# Mutating a minibinder against arsenate reductase

An arginine stands out at this site on arsenate reductase, a positive charge anchored in a helix on a surface made mostly of loops. The enzyme came from an unclassified member of candidate division Zixibacteria, and the sequence may represent just one domain. No binder described here was made or assayed, so all structures and binding effects are predictions.

Target: MINILFVCSGNSVRSQMAEGLGRAMSDGNCEIKSAGTMPIGVHPDTVACMKEIGIDISAQTSDLLSRSMLDWADYVITLCNSALIAFPVLSPRTRHIHWDIPNPDRDYDTVEERRDGFANVRNMIKEKIQNLFEEII

Starting 88-residue binder: QSPRERVEETMEELIRAIIKSRGRFSDDVFKKLFKFFMALEEAKLSREEIEKIFESLLDRVGKELPPYFMEQLRKVLKAMVDEIIEEQ

Here is the predicted structure of the unmutated complex.
Amino acid sequence: MINILFVCSGNSVRSQMAEGLGRAMSDGNCEIKSAGTMPIGVHPDTVACMKEIGIDISAQTSDLLSRSMLDWADYVITLCNSALIAFPVLSPRTRHIHWDIPNPDRDYDTVEERRDGFANVRNMIKEKIQNLFEEII
Amino acid sequence: QSPRERVEETMEELIRAIIKSRGRFSDDVFKKLFKFFMALEEAKLSREEIEKIFESLLDRVGKELPPYFMEQLRKVLKAMVDEIIEEQ
């Protein structure tokens, strides 16, 4: 069992997508959590974006990153540069991987463009997780 | 630079980032929030002083921003003051 912790600043969009995708794709090999350095709640557009591919994250929560989560994790994966500011020291046994994923929560001209922006980021994260699981599982 | 001067500087930077993002939690907004939080913590202010600073910040970013953003910003600021005071 491999313990994976996804971290963003807000734990609202990117790390929520990663938790949902990671859990769906793990096939029982990984335990998945996510957290934020400044949690702001799961964004409704994240929930809608994941639902479009049949992944229900409505029960996922936005949680403050804790020492117990860091101690639990075999892999800590940060998804944005802002999460690296004052990032805590990890145990020597813990692997830290950083993915610089664009933030889809920005101003768009239309609802459709916003949906596409969120979907593009979700698909980037899915590819990153596929590659990760091919290497560690 | 004094701790109180750093609070003012980081608040100004945060306000500009929020306005530039048009009320989104961009990565720059998160970065500026964290710098503001560190400055507040270093300044050893009372709860009342911090809350006045937050009221000034909220007034200056204005009312035209998305309601969802303002809701979440208020929650973040409340969590900040609670954390800062508890650690004092």
């Amino acid at each position: 069992m491999i313990n994976i912790l996804f971290v963003c600043s807000g734990n609202s969009v990117r790390s929520q997508m990663a938790e949902g995708l990671g859990r769906a794709m793990s096939d029982g090999n990984c335990e998945i959590k996510s957290a934020g350095t400044m949690p702001i709640g799961v964004h409704p557009d994240t929930v809608a974006c994941m639902k479009e591919i049949g992944i229900d994250i409505s029960a996922q929560t936005s949680d403050l990153l804790s020492r117990s989560m860091l101690d639990w994790a075999d892999y800590v994966i940060t998804l944005c540069n802002s999460a690296l500011i004052a990032f805590p020291v990890l145990s020597p046994r813990t692997r830290h991987i950083h993915w610089d994923i664009p933030n889809p929560d920005r101003d768009y001209d239309t609802v459709e463009e916003r949906r596409d922006g969120f979907a593009n980021v979700r698909n980037m994260i899915k590819e990153k997780i596929q590659n990760l699981f091919e290497e560690i599982i | 630079q004094s701790p109180r001067e750093r609070v003012e500087e980081t608040m100004e930077e945060l306000i500009r980032a929020i306005i530039k993002s048009r009320g989104r939690f961009s990565d720059d907004v998160f970065k500026k929030l964290f710098k503001f939080f560190m400055a507040l913590e270093e300044a050893k202010l009372s709860r009342e002083e911090i809350e006045k600073i937050f009221e000034s910040l909220l007034d200056r970013v204005g009312k035209e921003l998305p309601p969802y953003f303002m809701e979440q910003l208020r929650k973040v600021l409340k969590a900040m003051v609670d954390e800062i005071i508890e650690e004092q």

That arginine, target Arg14, formed a salt bridge with binder Asp27, while binder Phe25, Phe30, Leu33 and Phe34 met largely nonpolar surface. Each mutant was compared with the baseline, the best design up to that point. Mutations always refer to the binder.

## Asp27 to Leu, Tyr68 to Asn, Gln72 to Ile

This mutant was predicted to bind far worse, and no reliable pose emerged. Asp27 had engaged target Arg14 and Asn103, Tyr68 had rested on target His43 and Pro44, and Gln72 on target Ile40. Leucine cannot form a salt bridge, a plausible cost, although the three mutations could not be separated.

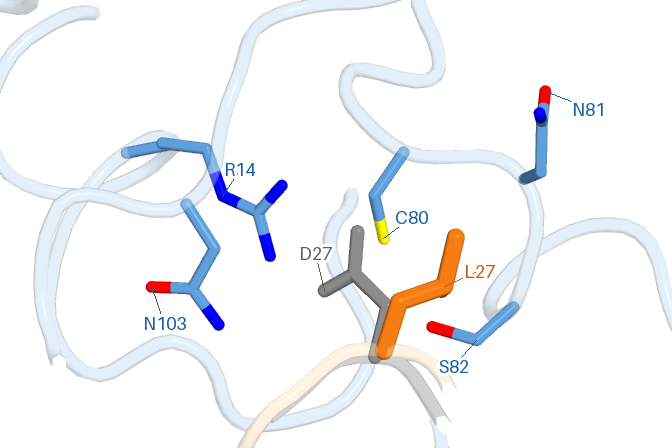
Asp27 to Leu, overlaid on the earlier pose near target Arg14 and Asn103, with the old side chain gray, the new one orange and target residues blue. Throughout, dashed lines are the polar contacts of just the one model drawn; a bond that most other predictions lack is treated as absent in the text.

## Arg22 to Lys, Ser26 to Asp

Together these loop mutations were expected to hurt. Lys22 kept the salt bridge to target Asp107, and position 26 still only grazed target Asn103. However, binder Asp27 lost its hydrogen bond to Asn103, perhaps disturbed by the new negative charge next door.

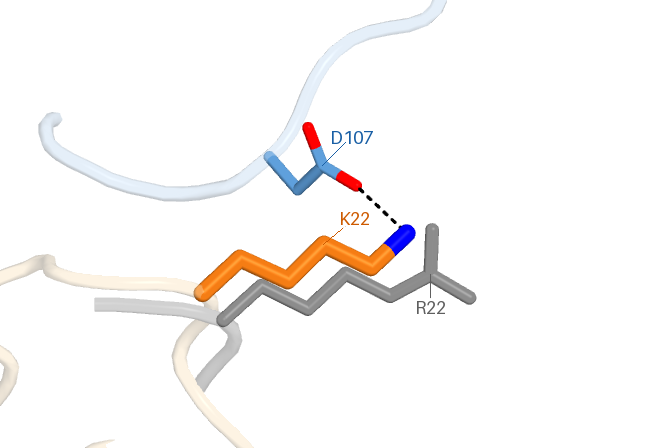
Arg22 to Lys beside target Asp107.

## Lys31 to Pro

Proline was predicted to destabilize the complex. It touched target Ser82 as well as Ile85, which the lysine had already reached. Proline lacks a backbone NH, so strain in helix 2 probably outweighed the added contact.

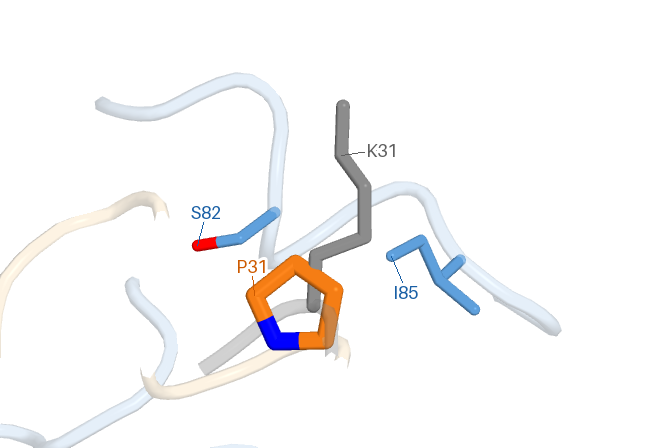
Lys31 to Pro near target Ser82 and Ile85.

## Ser26 to Asp, Phe37 to Tyr, Tyr68 to Ile

Predicted binding was essentially unchanged, and the starting design remained the baseline. Ile68 took over the packing on target His43 and Pro44, while positions 26 and 37 stayed marginal. Binder Gln72 gained a hydrogen bond to target Ser12, possibly offsetting the one again lost between binder Asp27 and target Asn103.

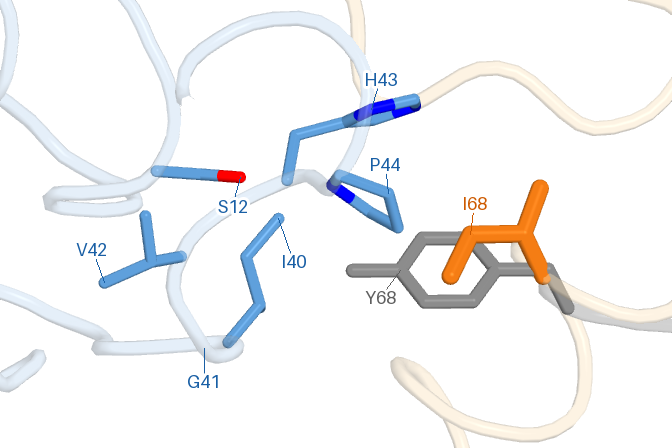
Tyr68 to Ile near target His43 and Pro44.

## Phe34 to Ala

Alanine was predicted to strengthen binding and entered the baseline. The phenylalanine in helix 2 had covered target Met38, Ile85 and Ala86, of which alanine kept only Ile85.

Removing the ring may have let the helix settle more favorably. Binder Arg24 gained a salt bridge with target Asp105, binder Asp27 packed against target Asn103, and the binder's own Met38 reached target Ala86. In exchange, binder Phe25 gave up its backbone hydrogen bond to Asn103, and binder Tyr68 left target Pro44.

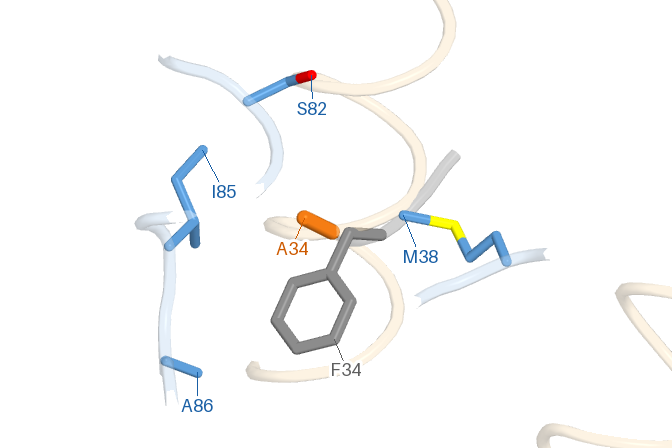
Phe34 to Ala near target Met38, Ile85 and Ala86.

## Phe25 to His

This single mutation was expected to hurt badly, and it left the pose uncertain. Phe25 had reached from a binder loop onto target Ile40. Histidine's smaller, more polar ring is probably a poor partner for that hydrocarbon side chain.

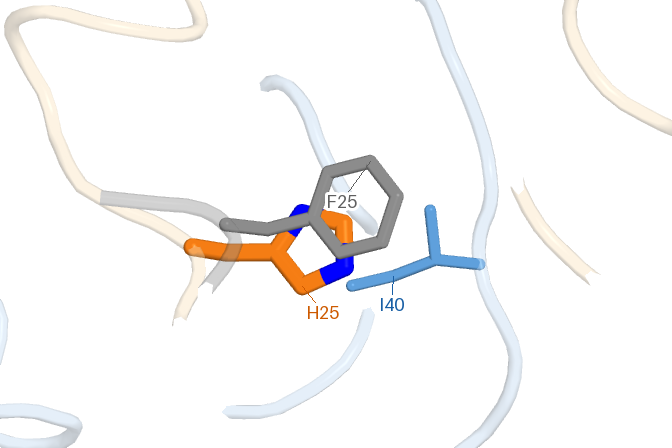
Phe25 to His, overlaid on the earlier pose beside target Ile40.

## Ala34 to Thr

Threonine was predicted to weaken binding greatly. The pose shifted, taking position 34 off target Ile85 and leaving it just brushing target Thr37. The Arg24 bridge to target Asp105 and the packing of Asp27 on target Asn103 both disappeared. A polar side chain that branches next to the backbone may fit poorly at this helical position.

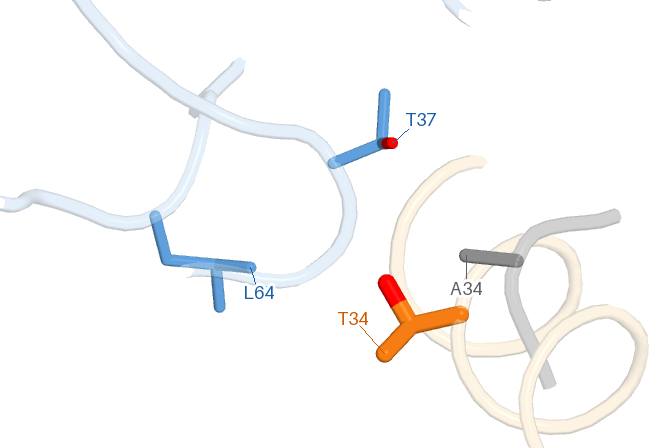
Ala34 to Thr near target Thr37 and Leu64, with the old binder overlaid on the new pose.

## Asp27 to Asn, Phe30 to Leu, Ala34 to Leu

The triple mutant was predicted to bind much worse, with no dependable pose. It removed the charge facing target Arg14, replaced the ring lying across target Ser9, Gly10, Met38 and Ile40, and added bulk beside target Ile85. Any of these could have contributed.

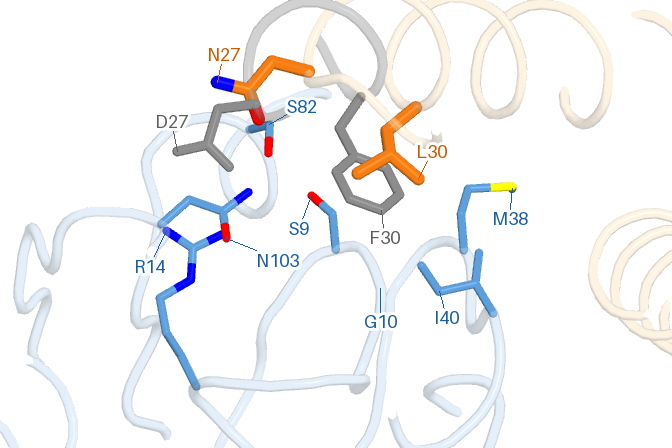
Phe30 to Leu and Asp27 to Asn near target Ser9, Gly10, Arg14 and Asn103.

## Met38 to Ile, Gln72 to Lys

The pair was predicted to stabilize the complex and was carried forward. Binder Ile38 sat on target Ala86, as the methionine had. In helix 4, Lys72 retained the packing on target Ile40 and added a hydrogen bond to its backbone. Lysine suits such a job, with a hydrocarbon stem and a hydrogen-bond donor at the tip, though neither mutation was tried alone.

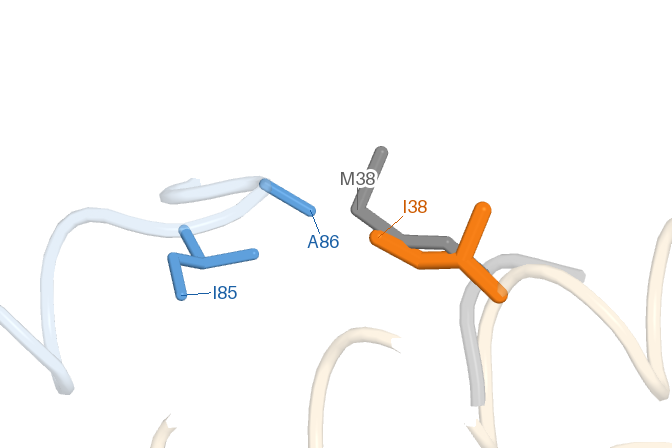
Met38 to Ile near target Ile85 and Ala86.

## Lys31 to Ala, Gly62 to Glu, Leu65 to Met

These three were expected to help, and they joined the baseline. The contacts did not explain the gain: Ala31 merely skimmed target Ser82 and Ile85, positions 62 and 65 had no persistent contact before or after, and binder Lys72 stopped packing on target Ile40. Alanine and glutamate both favor helices, so the binder's own fold may have benefited.

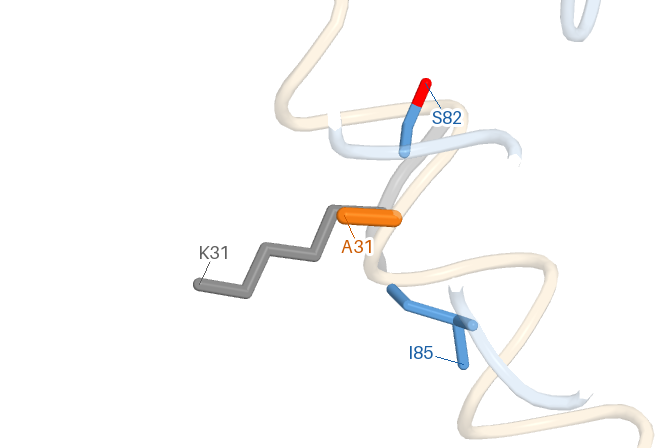
Lys31 to Ala near target Ser82 and Ile85.

## Leu33 to Phe, Ala34 to Ile

This combination was predicted to destabilize the complex severely. Phe33 still met target Met38 and Ile34 still met target Ile85, but binder Ile38 lost contact with target Ala86. The extra bulk may have propped that stretch of helix 2 away from the surface.

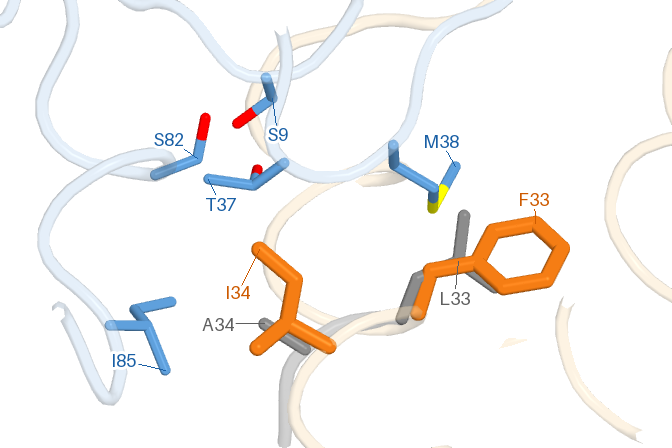
Ala34 to Ile and Leu33 to Phe near target Met38 and Ile85.

## Phe30 to Met, Val76 to Thr

The double mutant was predicted to bind worse. Met30 kept target Ser9 and Met38 but lost Gly10 and Ile40. Thr76 stayed on target Met38 and added a hydrogen bond to the backbone of target Pro39, while binder Lys72 lost its own to Ile40. Binder Ala34, Phe37 and Met80 gained packing on target Met38, apparently too little to compensate. A flat ring may cover the glycine-containing loop better than a flexible chain.

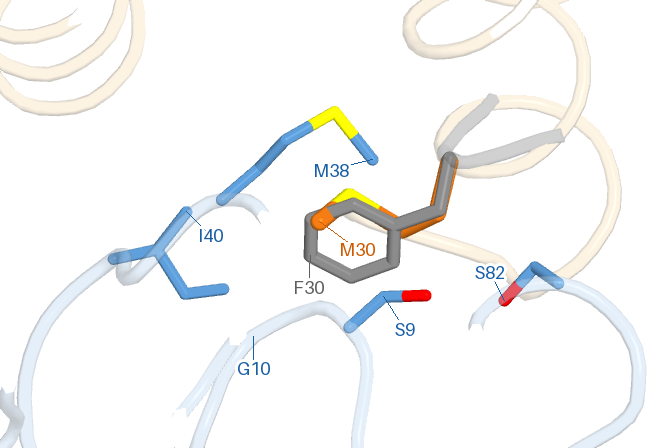
Phe30 to Met near target Ser9, Gly10, Met38 and Ile40.

## Asp27 to Asn

On its own, asparagine was predicted to weaken binding sharply. The salt bridge with target Arg14 became a simple hydrogen bond, and both the hydrogen bond and the packing with target Asn103 vanished. Because the two side chains are nearly the same shape, the negative charge was probably what mattered, consistent with both earlier mutants at this position.

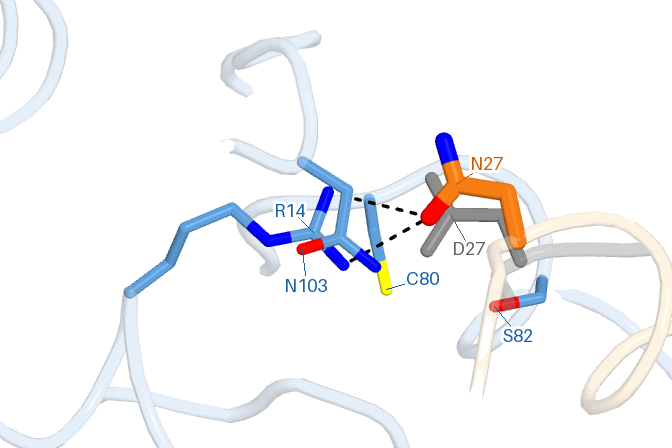
Asp27 to Asn near target Arg14 and Asn103.

## Phe37 to Gln, Ala79 to Asn

Predicted to bind better, this mutant became the baseline. Neither old side chain had made lasting contact. Asn79 now reached from helix 4 to target Leu64, Gln37 lightly touched target Met38, and binder Lys72 recovered its packing on target Ile40. The broader footprint may explain the gain, which belonged to the pair.

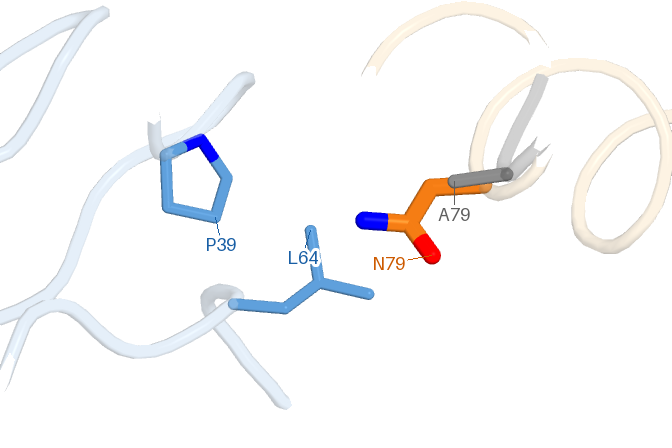
Ala79 to Asn near target Pro39 and Leu64.

## Arg24 to Glu, Leu33 to Lys

These mutations were expected to hurt greatly, and the binder could not be placed with confidence. Arg24 had lain against target Asp105 and Arg106 and bridged to Asp107, so glutamate would likely face repulsion from both aspartates. Lysine also brought a charge to where Leu33 had packed on target Met38. Either could have been damaging.

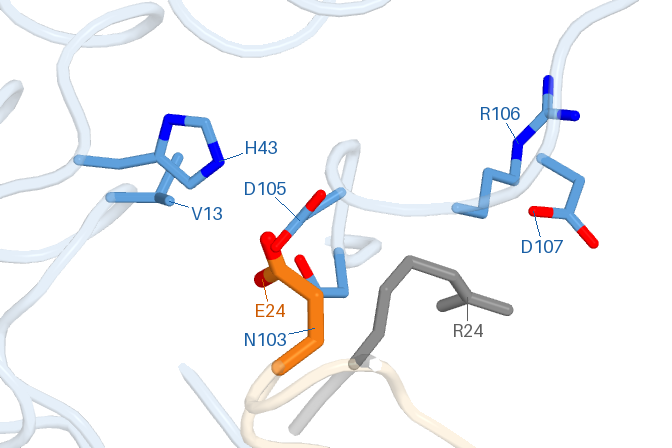
Arg24 to Glu, overlaid on the earlier pose near target Asp105, Arg106 and Asp107.

## Glu83 to Ile

Isoleucine made no appreciable difference to predicted binding and was not kept. Both side chains only grazed target Leu64, so the added hydrophobicity probably had little to act on.

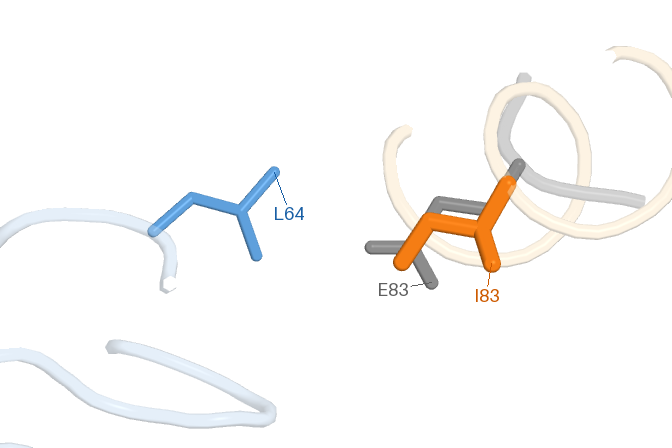
Glu83 to Ile beside target Leu64.

## What this target wants from a binder

The best design was the mutant that introduced Gln37 and Asn79, on top of Ala31, Ala34, Ile38, Glu62, Met65 and Lys72. It was predicted to bind far better than the starting design, with a confidently modelled interface.

Final binder: QSPRERVEETMEELIRAIIKSRGRFSDDVFAKLAKFQIALEEAKLSREEIEKIFESLLDRVEKEMPPYFMEKLRKVLKNMVDEIIEEQ

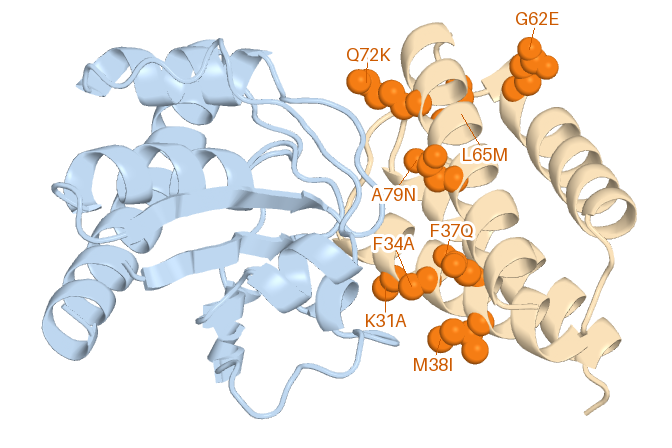
The final complex, with the target pale blue, the binder pale orange and side chains that differ from the start as orange spheres.

The predictions favored complementary charges, most clearly binder Asp27 opposite target Arg14 and Asn103, and with less direct evidence binder Arg24 opposite target Asp107. They also favored nonpolar cover: Phe25 on target Ile40, Phe30 across target Ser9, Gly10, Met38 and Ile40, and Leu33 and Val76 on target Met38.

Alanine was preferred at binder position 34, against target Ile85, with Ile38 nearby on target Ala86. From helix 4, Lys72 reached the backbone of target Ile40 and Asn79 reached target Leu64, although these two and Ile38 were only introduced alongside other mutations.

The predictions argued against removing the charge at position 27, a polar ring at 25, proline at 31 and anything larger than alanine at 34. Reversing the charge at 24 and adding one at 33 were disfavored when tried together.